# Antibody Fv design against DctD

The target is the response regulatory domain of Rhizobium meliloti DctD, the C4-dicarboxylate transport transcriptional regulatory protein.

Target sequence: SVFLIDDDRDLRKAMQQTLELAGFTVSSFASATEALAGLSADFAGIVISDIRMPGMDGLALFRKILALDPDLPMILVTGHGDIPMAVQAIQDGAYDFIAKPFAADRLVQSARRAE

Starting Fv, numbered sequentially along each chain: VH: EVQLVQSGAEVKKPGESLKISCKGSGYDFTIFEIGWVRQMPGKGLEWMGDILPKTSSTYYSEKFKVQVTISADKSISTAYLQWSSLKASDTAMYYCARPLSFLTIFPGYWGQGTLVTVSS VL: DIVMTQTPLSLSVTPGQPASISCRSSQSLEDSDGNNFLHWYLQKPGQSPQLLIYEASNRAEGVPDRFSGSGSGTDFTLKISRVEAEDVGVYYCMQDSETPYTFGQGTKVEIK

A model of the two together, with the target as the first chain:
């Protein structure tokens, strides 16, 4: 099971389709707050999130995830200029980051390793 | 009842070190960020940074990144703001704050403030 | 950094009259779902700031209904329908759309 967060509607739909074709069950969200509200205490999947989003960005979301369940794998998707934020997240324990633009199989590979 | 209680006012000289505290009660201290906000005399509010006590993950506004250290001791439900060498320009009221809820970032609860005066 | 500009910086109001405070951001505070990351605080004399309005239009618990917030994107307004003596203080808008989080300069409200 995957929680997928990206405020870019087209990219969110493309990533959801990619993951679903690879056999994942995906719940997708436009915002970190909506995703966090839907996250149960016993969620046993993975979280995939864009870094730069209005409001609760990917780093802020990651800290909420750490507060809930430090063992919950989180993969961050980074755009231009966001690499320092991605490195910060990895140093804080995020599972992986994926730089845009990315091939569909890169996303699937990371998700499979995290599951 | 959520409460944030800060340490008392401080009068210091330039060059001295200082550590002020913010003790949280009435909630699970470890899972809510504690942020710090500066208010210089007669001025507005400035967000300085925050910490997640559970992991000590910290974020600093670039303006304050080298000026202060934010830390927490979750065993006593206390967050800290610390200077290694105070300057007169550090004279200000300092507030700690906690998000309104787990799903938010913006301050919902505030400490009573700690006045720091730095003068020779 | 997102710059938050409040107007007016000072406001003197006859008791019982309305007041309106504007907050403008240097970039949109709205996400693709229409959520606005703009909040209003009141700092009464000698007190800590207190939350009045969150996410542009939601009153915080215990805040009287004479306070209302509106606006979206880059333009936001706080209205007090009838100003009372207890409403005296400095009002701040604040954004948490992106780090570093920033406040407006403040609007001082006084009773004349």
């Amino acid at each position: 099971s995957v929680f997928l967060i990206d405020d870019d509607r087209d990219l969110r739909k493309a990533m959801q389709q990619t993951l679903e074709l690879a056999g994942f069950t995906v719940s997708s969200f436009a915002s970190a707050t909506e995703a966090l509200a839907g996250l149960s205490a016993d969620f046993a999947g993975i979280v995939i999130s864009d870094i730069r989003m209005p409001g609760m960005d990917g780093l802020a979301l990651f800290r909420k995830i750490l507060a809930l369940d430090p063992d919950l794998p989180m993969i961050l998707v980074t755009g231009h200029g966001d690499i320092p934020m991605a490195v910060q997240a990895i140093q804080d324990g995020a599972y992986d980051f994926i730089a845009k633009p990315f091939a569909a199989d890169r996303l699937v590979q990371s998700a499979r390793r995290a599951e | 009842e959520v409460q944030l209680v800060q340490s008392g006012a401080e009068v210091k000289k330039p060059g001295e070190s200082l550590k002020i505290s913010c003790k949280g009660s009435g909630y699970d201290f470890t899972i809510f960020e504690i942020g710090w906000v500066r208010q210089m005399p007669g001025k507005g509010l400035e967000w300085m940074g925050d910490i997640l006590p559970k992991t000590s993950s910290t974020y600093y506004s670039e303006k304050f990144k080298v000026q202060v250290t934010i830390s927490a001791d979750k065993s006593i439900s206390t967050a800290y703001l610390q200077w290694s060498s105070l300057k007169a320009s550090d004279t200000a009221m300092y507030y700690c704050a906690r998000p309104l809820s787990f799903l938010t970032i913006f301050p919902g609860y505030w400490g009573q403030g700690t006045l720091v005066t730095v003068s020779s | 950094d997102i710059v938050m500009t409040q107007t007016p910086l000072s406001l003197s109001v006859t008791p019982g009259q309305p007041a309106s405070i504007s907050c403008r951001s240097s970039q949109s505070l709205e996400d693709s779902d229409g959520n606005n990351f703009l909040h209003w605080y009141l700092q009464k004399p000698g007190q800590s700031p207190q939350l009045l309005i969150y996410e542009a239009s939601n009153r915080a618990e215990g805040v009287p209904d004479r306070f209302s917030g509106s606006g979206s994107g880059t333009d936001f307004t706080l209205k007090i329908s009838r100003v009372e003596a207890e409403d005296v203080g400095v009002y701040y808008c604040m954004q948490d759309s992106e780090t570093p989080y920033t406040f407006g300069q403040g609007t001082k409200v006084e009773i004349k």

All structures and outcomes described here are computed predictions, and none has been measured.

1. The first mutant combines VH Y59D, S101E and T104E. In the starting parent, VH Y59 and S101 graze target R63 and K64 respectively, and the VH T104 backbone hydrogen-bonds to that lysine. Predicted binding is far weaker. The mutant cannot be placed reliably on the target, and the loss cannot be assigned to any one mutation.

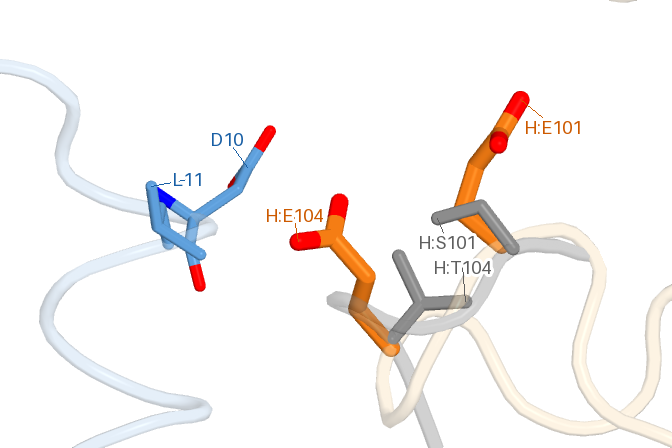
VH T104E and S101E with target D10 and L11, the parent overlaid on the new pose (old side chains gray, new ones orange, target residues blue). Here and below, any dashes link polar atoms that lie close in one sampled model; only those that persist from model to model count as bonds in the text.

2. VH I51Y enlarges a CDR-H2 residue that only brushes target R63. The mutant is a poorer predicted binder. Tyrosine adds no contact, while VH E33, L52 and K54 lose their packing on target K64, A67 and P70 respectively, suggesting that the ring displaces its neighbours.

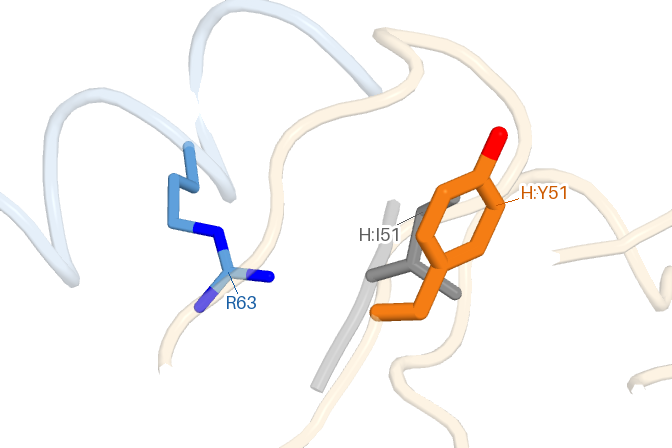
VH I51Y beside target R63.

3. VH Y59W swaps aromatic rings at a position in marginal contact with target R63. The mutation is predicted to be neutral and is not kept. Tryptophan touches the arginine just as lightly, so its extra surface apparently goes unused.

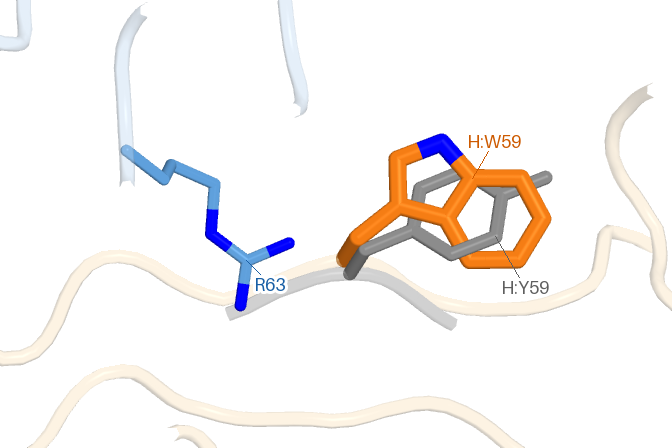
VH Y59W with target R63.

4. VH F102R replaces a CDR-H3 ring that lies against target helix residues L36, K64, A67 and L68. The modelled interface deteriorates. Arginine keeps the backbone hydrogen bond to target K64 and adds a bond to that residue's backbone, but the ring's packing disappears. The polar gains, including a bond from VL D33 to target S31, probably cannot make up for uncovering a largely nonpolar patch.

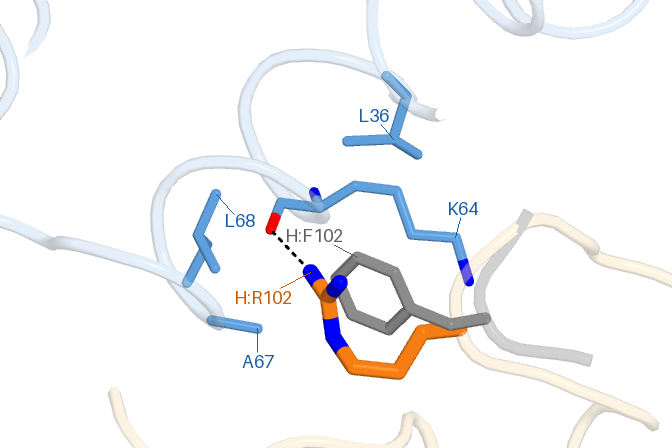
VH F102R with target L36, K64, A67 and L68.

5. VH L52E puts an acid in place of a leucine resting on target R63 and A67. This is predicted to be strongly deleterious. Glutamate keeps only the alanine contact and forms no salt bridge, while VH K54 loses target P70 and VH F102 loses target A67. Despite the nearby positive charge, the site seems to call for nonpolar packing.

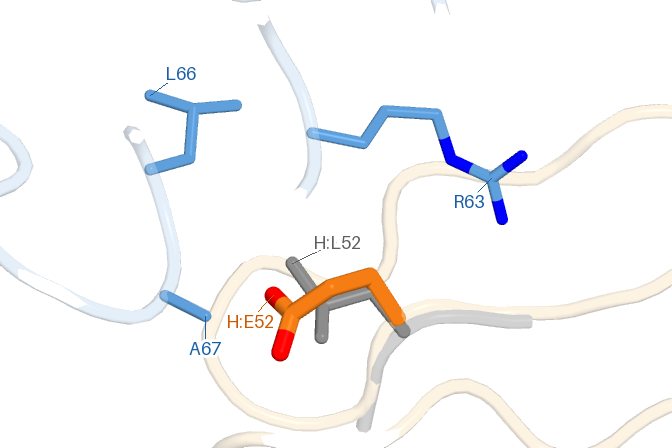
VH L52E with target R63, L66 and A67.

6. VL S32Y alters a CDR-L1 serine that skims target D7 and A30. Predicted binding is about the same, and the parent stays. Tyrosine packs against target D7, a contact that appears to be worth little.

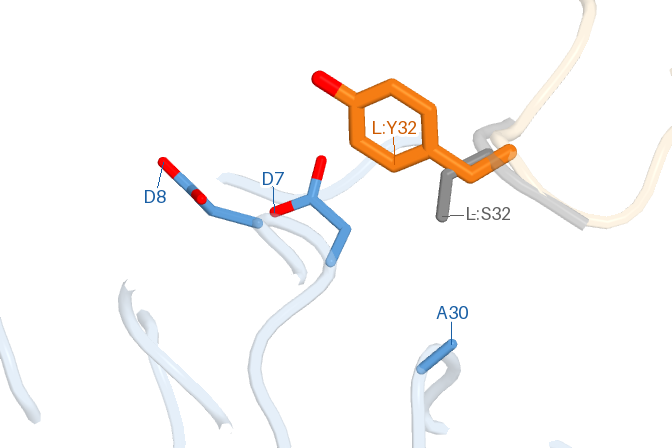
VL S32Y with target D7, D8 and A30.

7. VL D33E, A60Y and T99S are made together. VL D33 lies near the like-charged target E34, and the other two have no stable target contact. The mutant is a slightly better predicted binder and becomes the parent. VL E33 reaches target A30 but remains near target E34, the other two positions still make no steady contact, and VH L52 slips off target R63. The longer acid may help, but its effect is not isolated.

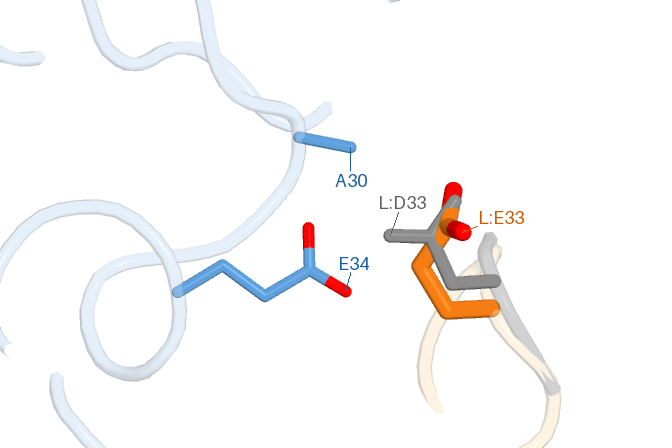
VL D33E with target A30 and E34.

8. VL S32V removes a serine that, in the new parent, hydrogen-bonds to target D7. The change is predicted to be neutral and is not carried forward. Valine packs against the same aspartate. Together with the tyrosine result, this suggests a tolerant position.

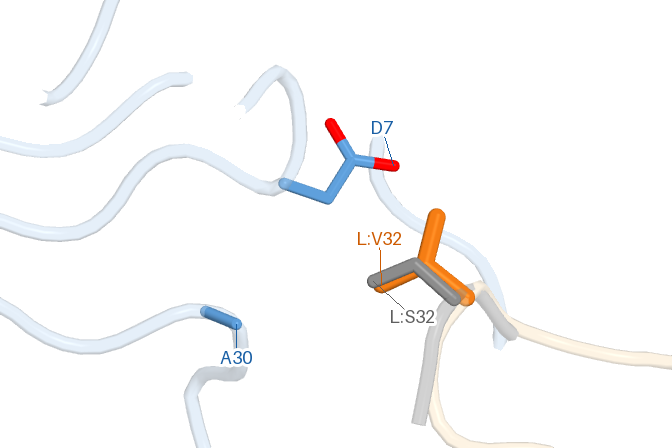
VL S32V with target D7 and A30.

9. VH S57I replaces a CDR-H2 serine that hydrogen-bonds to target R63 and D92. The modelled interface improves, and this mutant becomes the parent. Isoleucine packs against both residues and retains a backbone hydrogen bond to the arginine. Nearby, VH D50 gains a backbone bond to target R63, VH L52 moves from target L66 back onto R63, and VH Y59 bonds to the backbone of target L59. A branched nonpolar side chain may seat the whole loop better around the arginine.

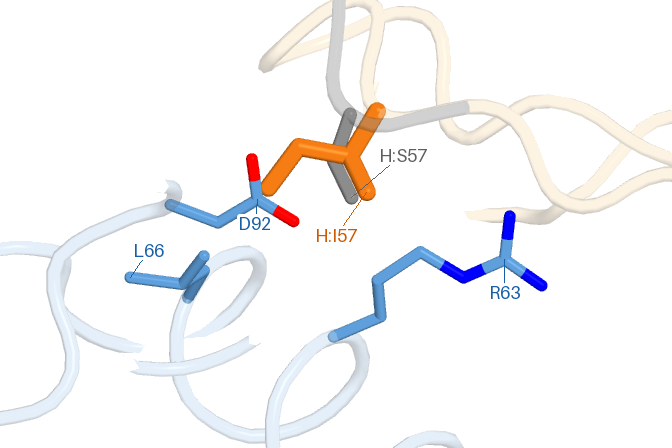
VH S57I with target R63, L66 and D92.

10. VH I105F enlarges the CDR-H3 residue that sits on target M56. The result is a far poorer predicted binder. Phenylalanine lies against target A60, R63 and K64 instead. Although some contacts appear elsewhere, VH E33 loses its packing on target K64, and both VH D50 and L52 lose a contact with target R63. The ring probably crowds the arrangement around these two basic residues.

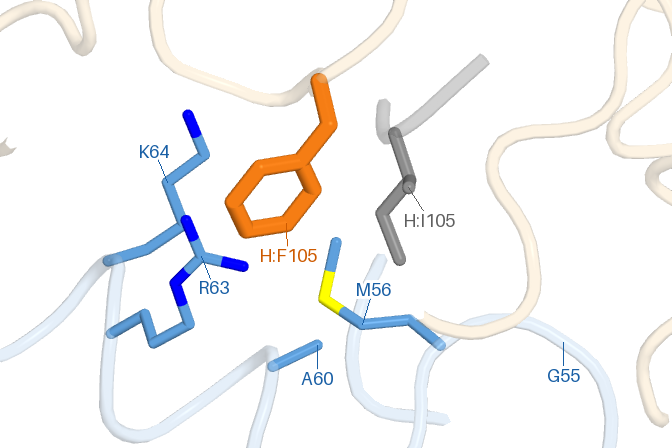
VH I105F with target G55, M56, A60, R63 and K64.

11. VH D50Y replaces an aspartate that holds target R63 through a salt bridge and a backbone hydrogen bond. Predicted binding is weaker. Tyrosine packs against the arginine and hydrogen-bonds to it, but the charge pair is gone and VH I57 loses its hold on that residue. A small acid seems to suit this spot better than a bulky neutral ring.

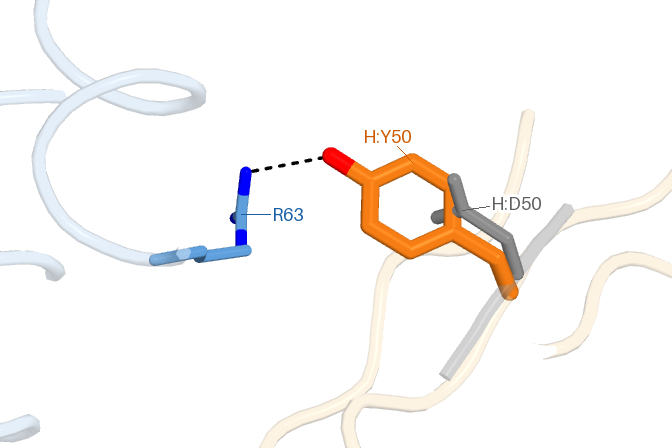
VH D50Y beside target R63.

12. VL Y101F removes the hydroxyl from a CDR-L3 residue with no persistent target contact. The mutation is predicted to be slightly beneficial and joins the parent. Phenylalanine makes no steady contact either, so the contacts do not explain the gain.

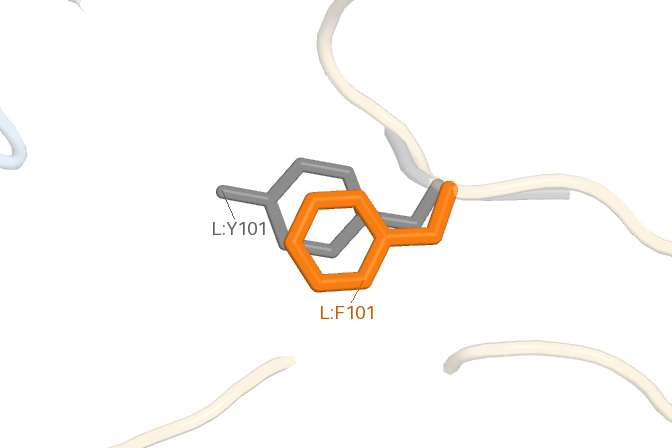
VL Y101F, with no target residue close enough to draw.

13. VL S97A changes a CDR-L3 residue whose backbone hydrogen-bonds to the backbone of target G55. Predicted binding is essentially unchanged, and serine stays. Alanine makes the same bond, which likely explains why the hydroxyl is dispensable.

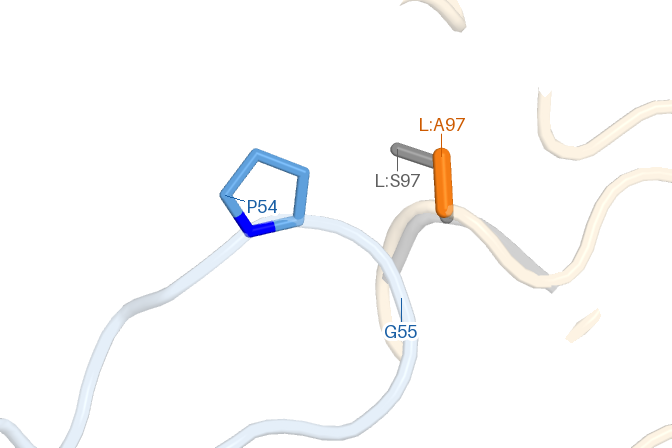
VL S97A with target P54 and G55.

14. VH F102D substitutes a short acid for the ring, which in this parent covers target L36, K64 and A67. The mutation is predicted to be deleterious. Aspartate retains only the backbone bond to target K64. VH I31 and L52 also lose target A67, although VH E33 gains a salt bridge to target R63. Since both charges fare worse here, lost hydrophobic packing is the likely common cause.

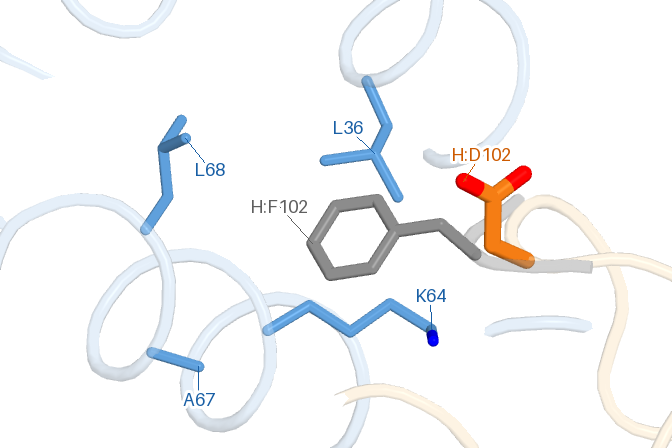
VH F102D with target L36, K64, A67 and L68.

15. VH T30A, T55V and I57V are combined. VH T30 has no stable target contact, VH T55 rests on target L66, and VH I57 lies against target R63 and D92. The mutant is a comparable predicted binder, and the parent is retained. Both valines preserve the earlier contacts. VH L52 and K54 pick up target L66 and P70 respectively, while VH Y59 lets go of target L59 and R63, so gains and losses may cancel.

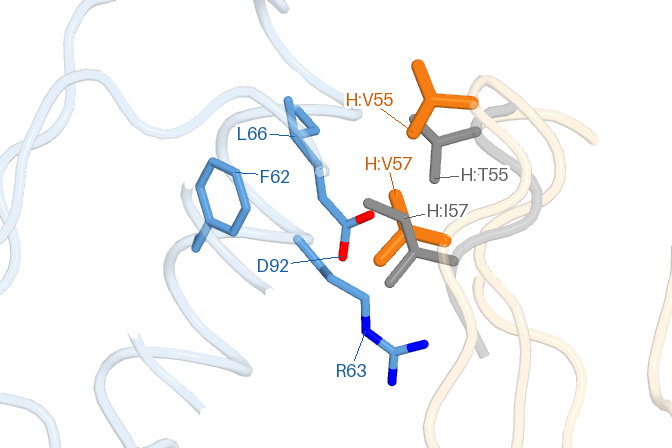
VH I57V and T55V with target F62, R63, L66 and D92.

The best design is mutant 12, which carries VH S57I and VL D33E, A60Y, T99S and Y101F. It is a far better predicted binder than the starting Fv, and its interface is modelled with confidence.

Final sequence: VH: EVQLVQSGAEVKKPGESLKISCKGSGYDFTIFEIGWVRQMPGKGLEWMGDILPKTSITYYSEKFKVQVTISADKSISTAYLQWSSLKASDTAMYYCARPLSFLTIFPGYWGQGTLVTVSS VL: DIVMTQTPLSLSVTPGQPASISCRSSQSLEDSEGNNFLHWYLQKPGQSPQLLIYEASNRYEGVPDRFSGSGSGTDFTLKISRVEAEDVGVYYCMQDSESPFTFGQGTKVEIK

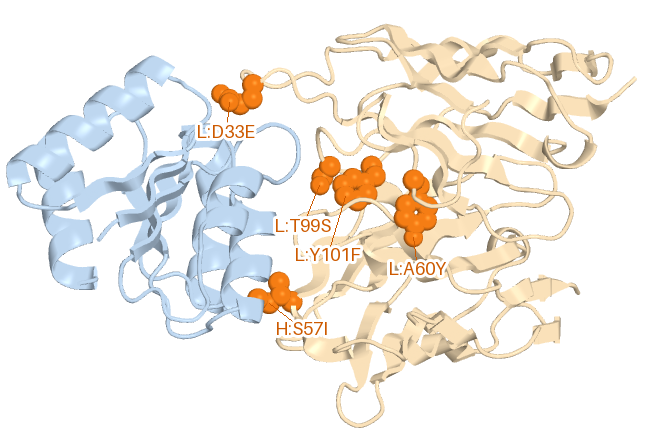
The final complex, with the target pale blue, the binder pale orange and side chains that differ from the start as orange spheres.

The predictions favor a binder that surrounds target R63 and K64 with both charge pairs and nonpolar packing. Acids at VH 50 and VH 33 supply the respective salt bridges, though only VH 50 is probed by mutation. Beside them, leucine is favored at VH 52 and a branched aliphatic residue at VH 57, where isoleucine gives the clearest predicted gain. In CDR-H3, the preference is for phenylalanine at VH 102, over target L36, K64 and A67, and for isoleucine at VH 105, on target M56. VL covers target P54 and G55 and accepts the substitutions tried at VL 32 and VL 97.

The predictions argue against a charged residue at VH 102, an acid at VH 52, and aromatic bulk at VH 50, 51 or 105. They also disfavor placing acids at VH 59, 101 and 104 all at once, even though the neighbouring target residues are basic.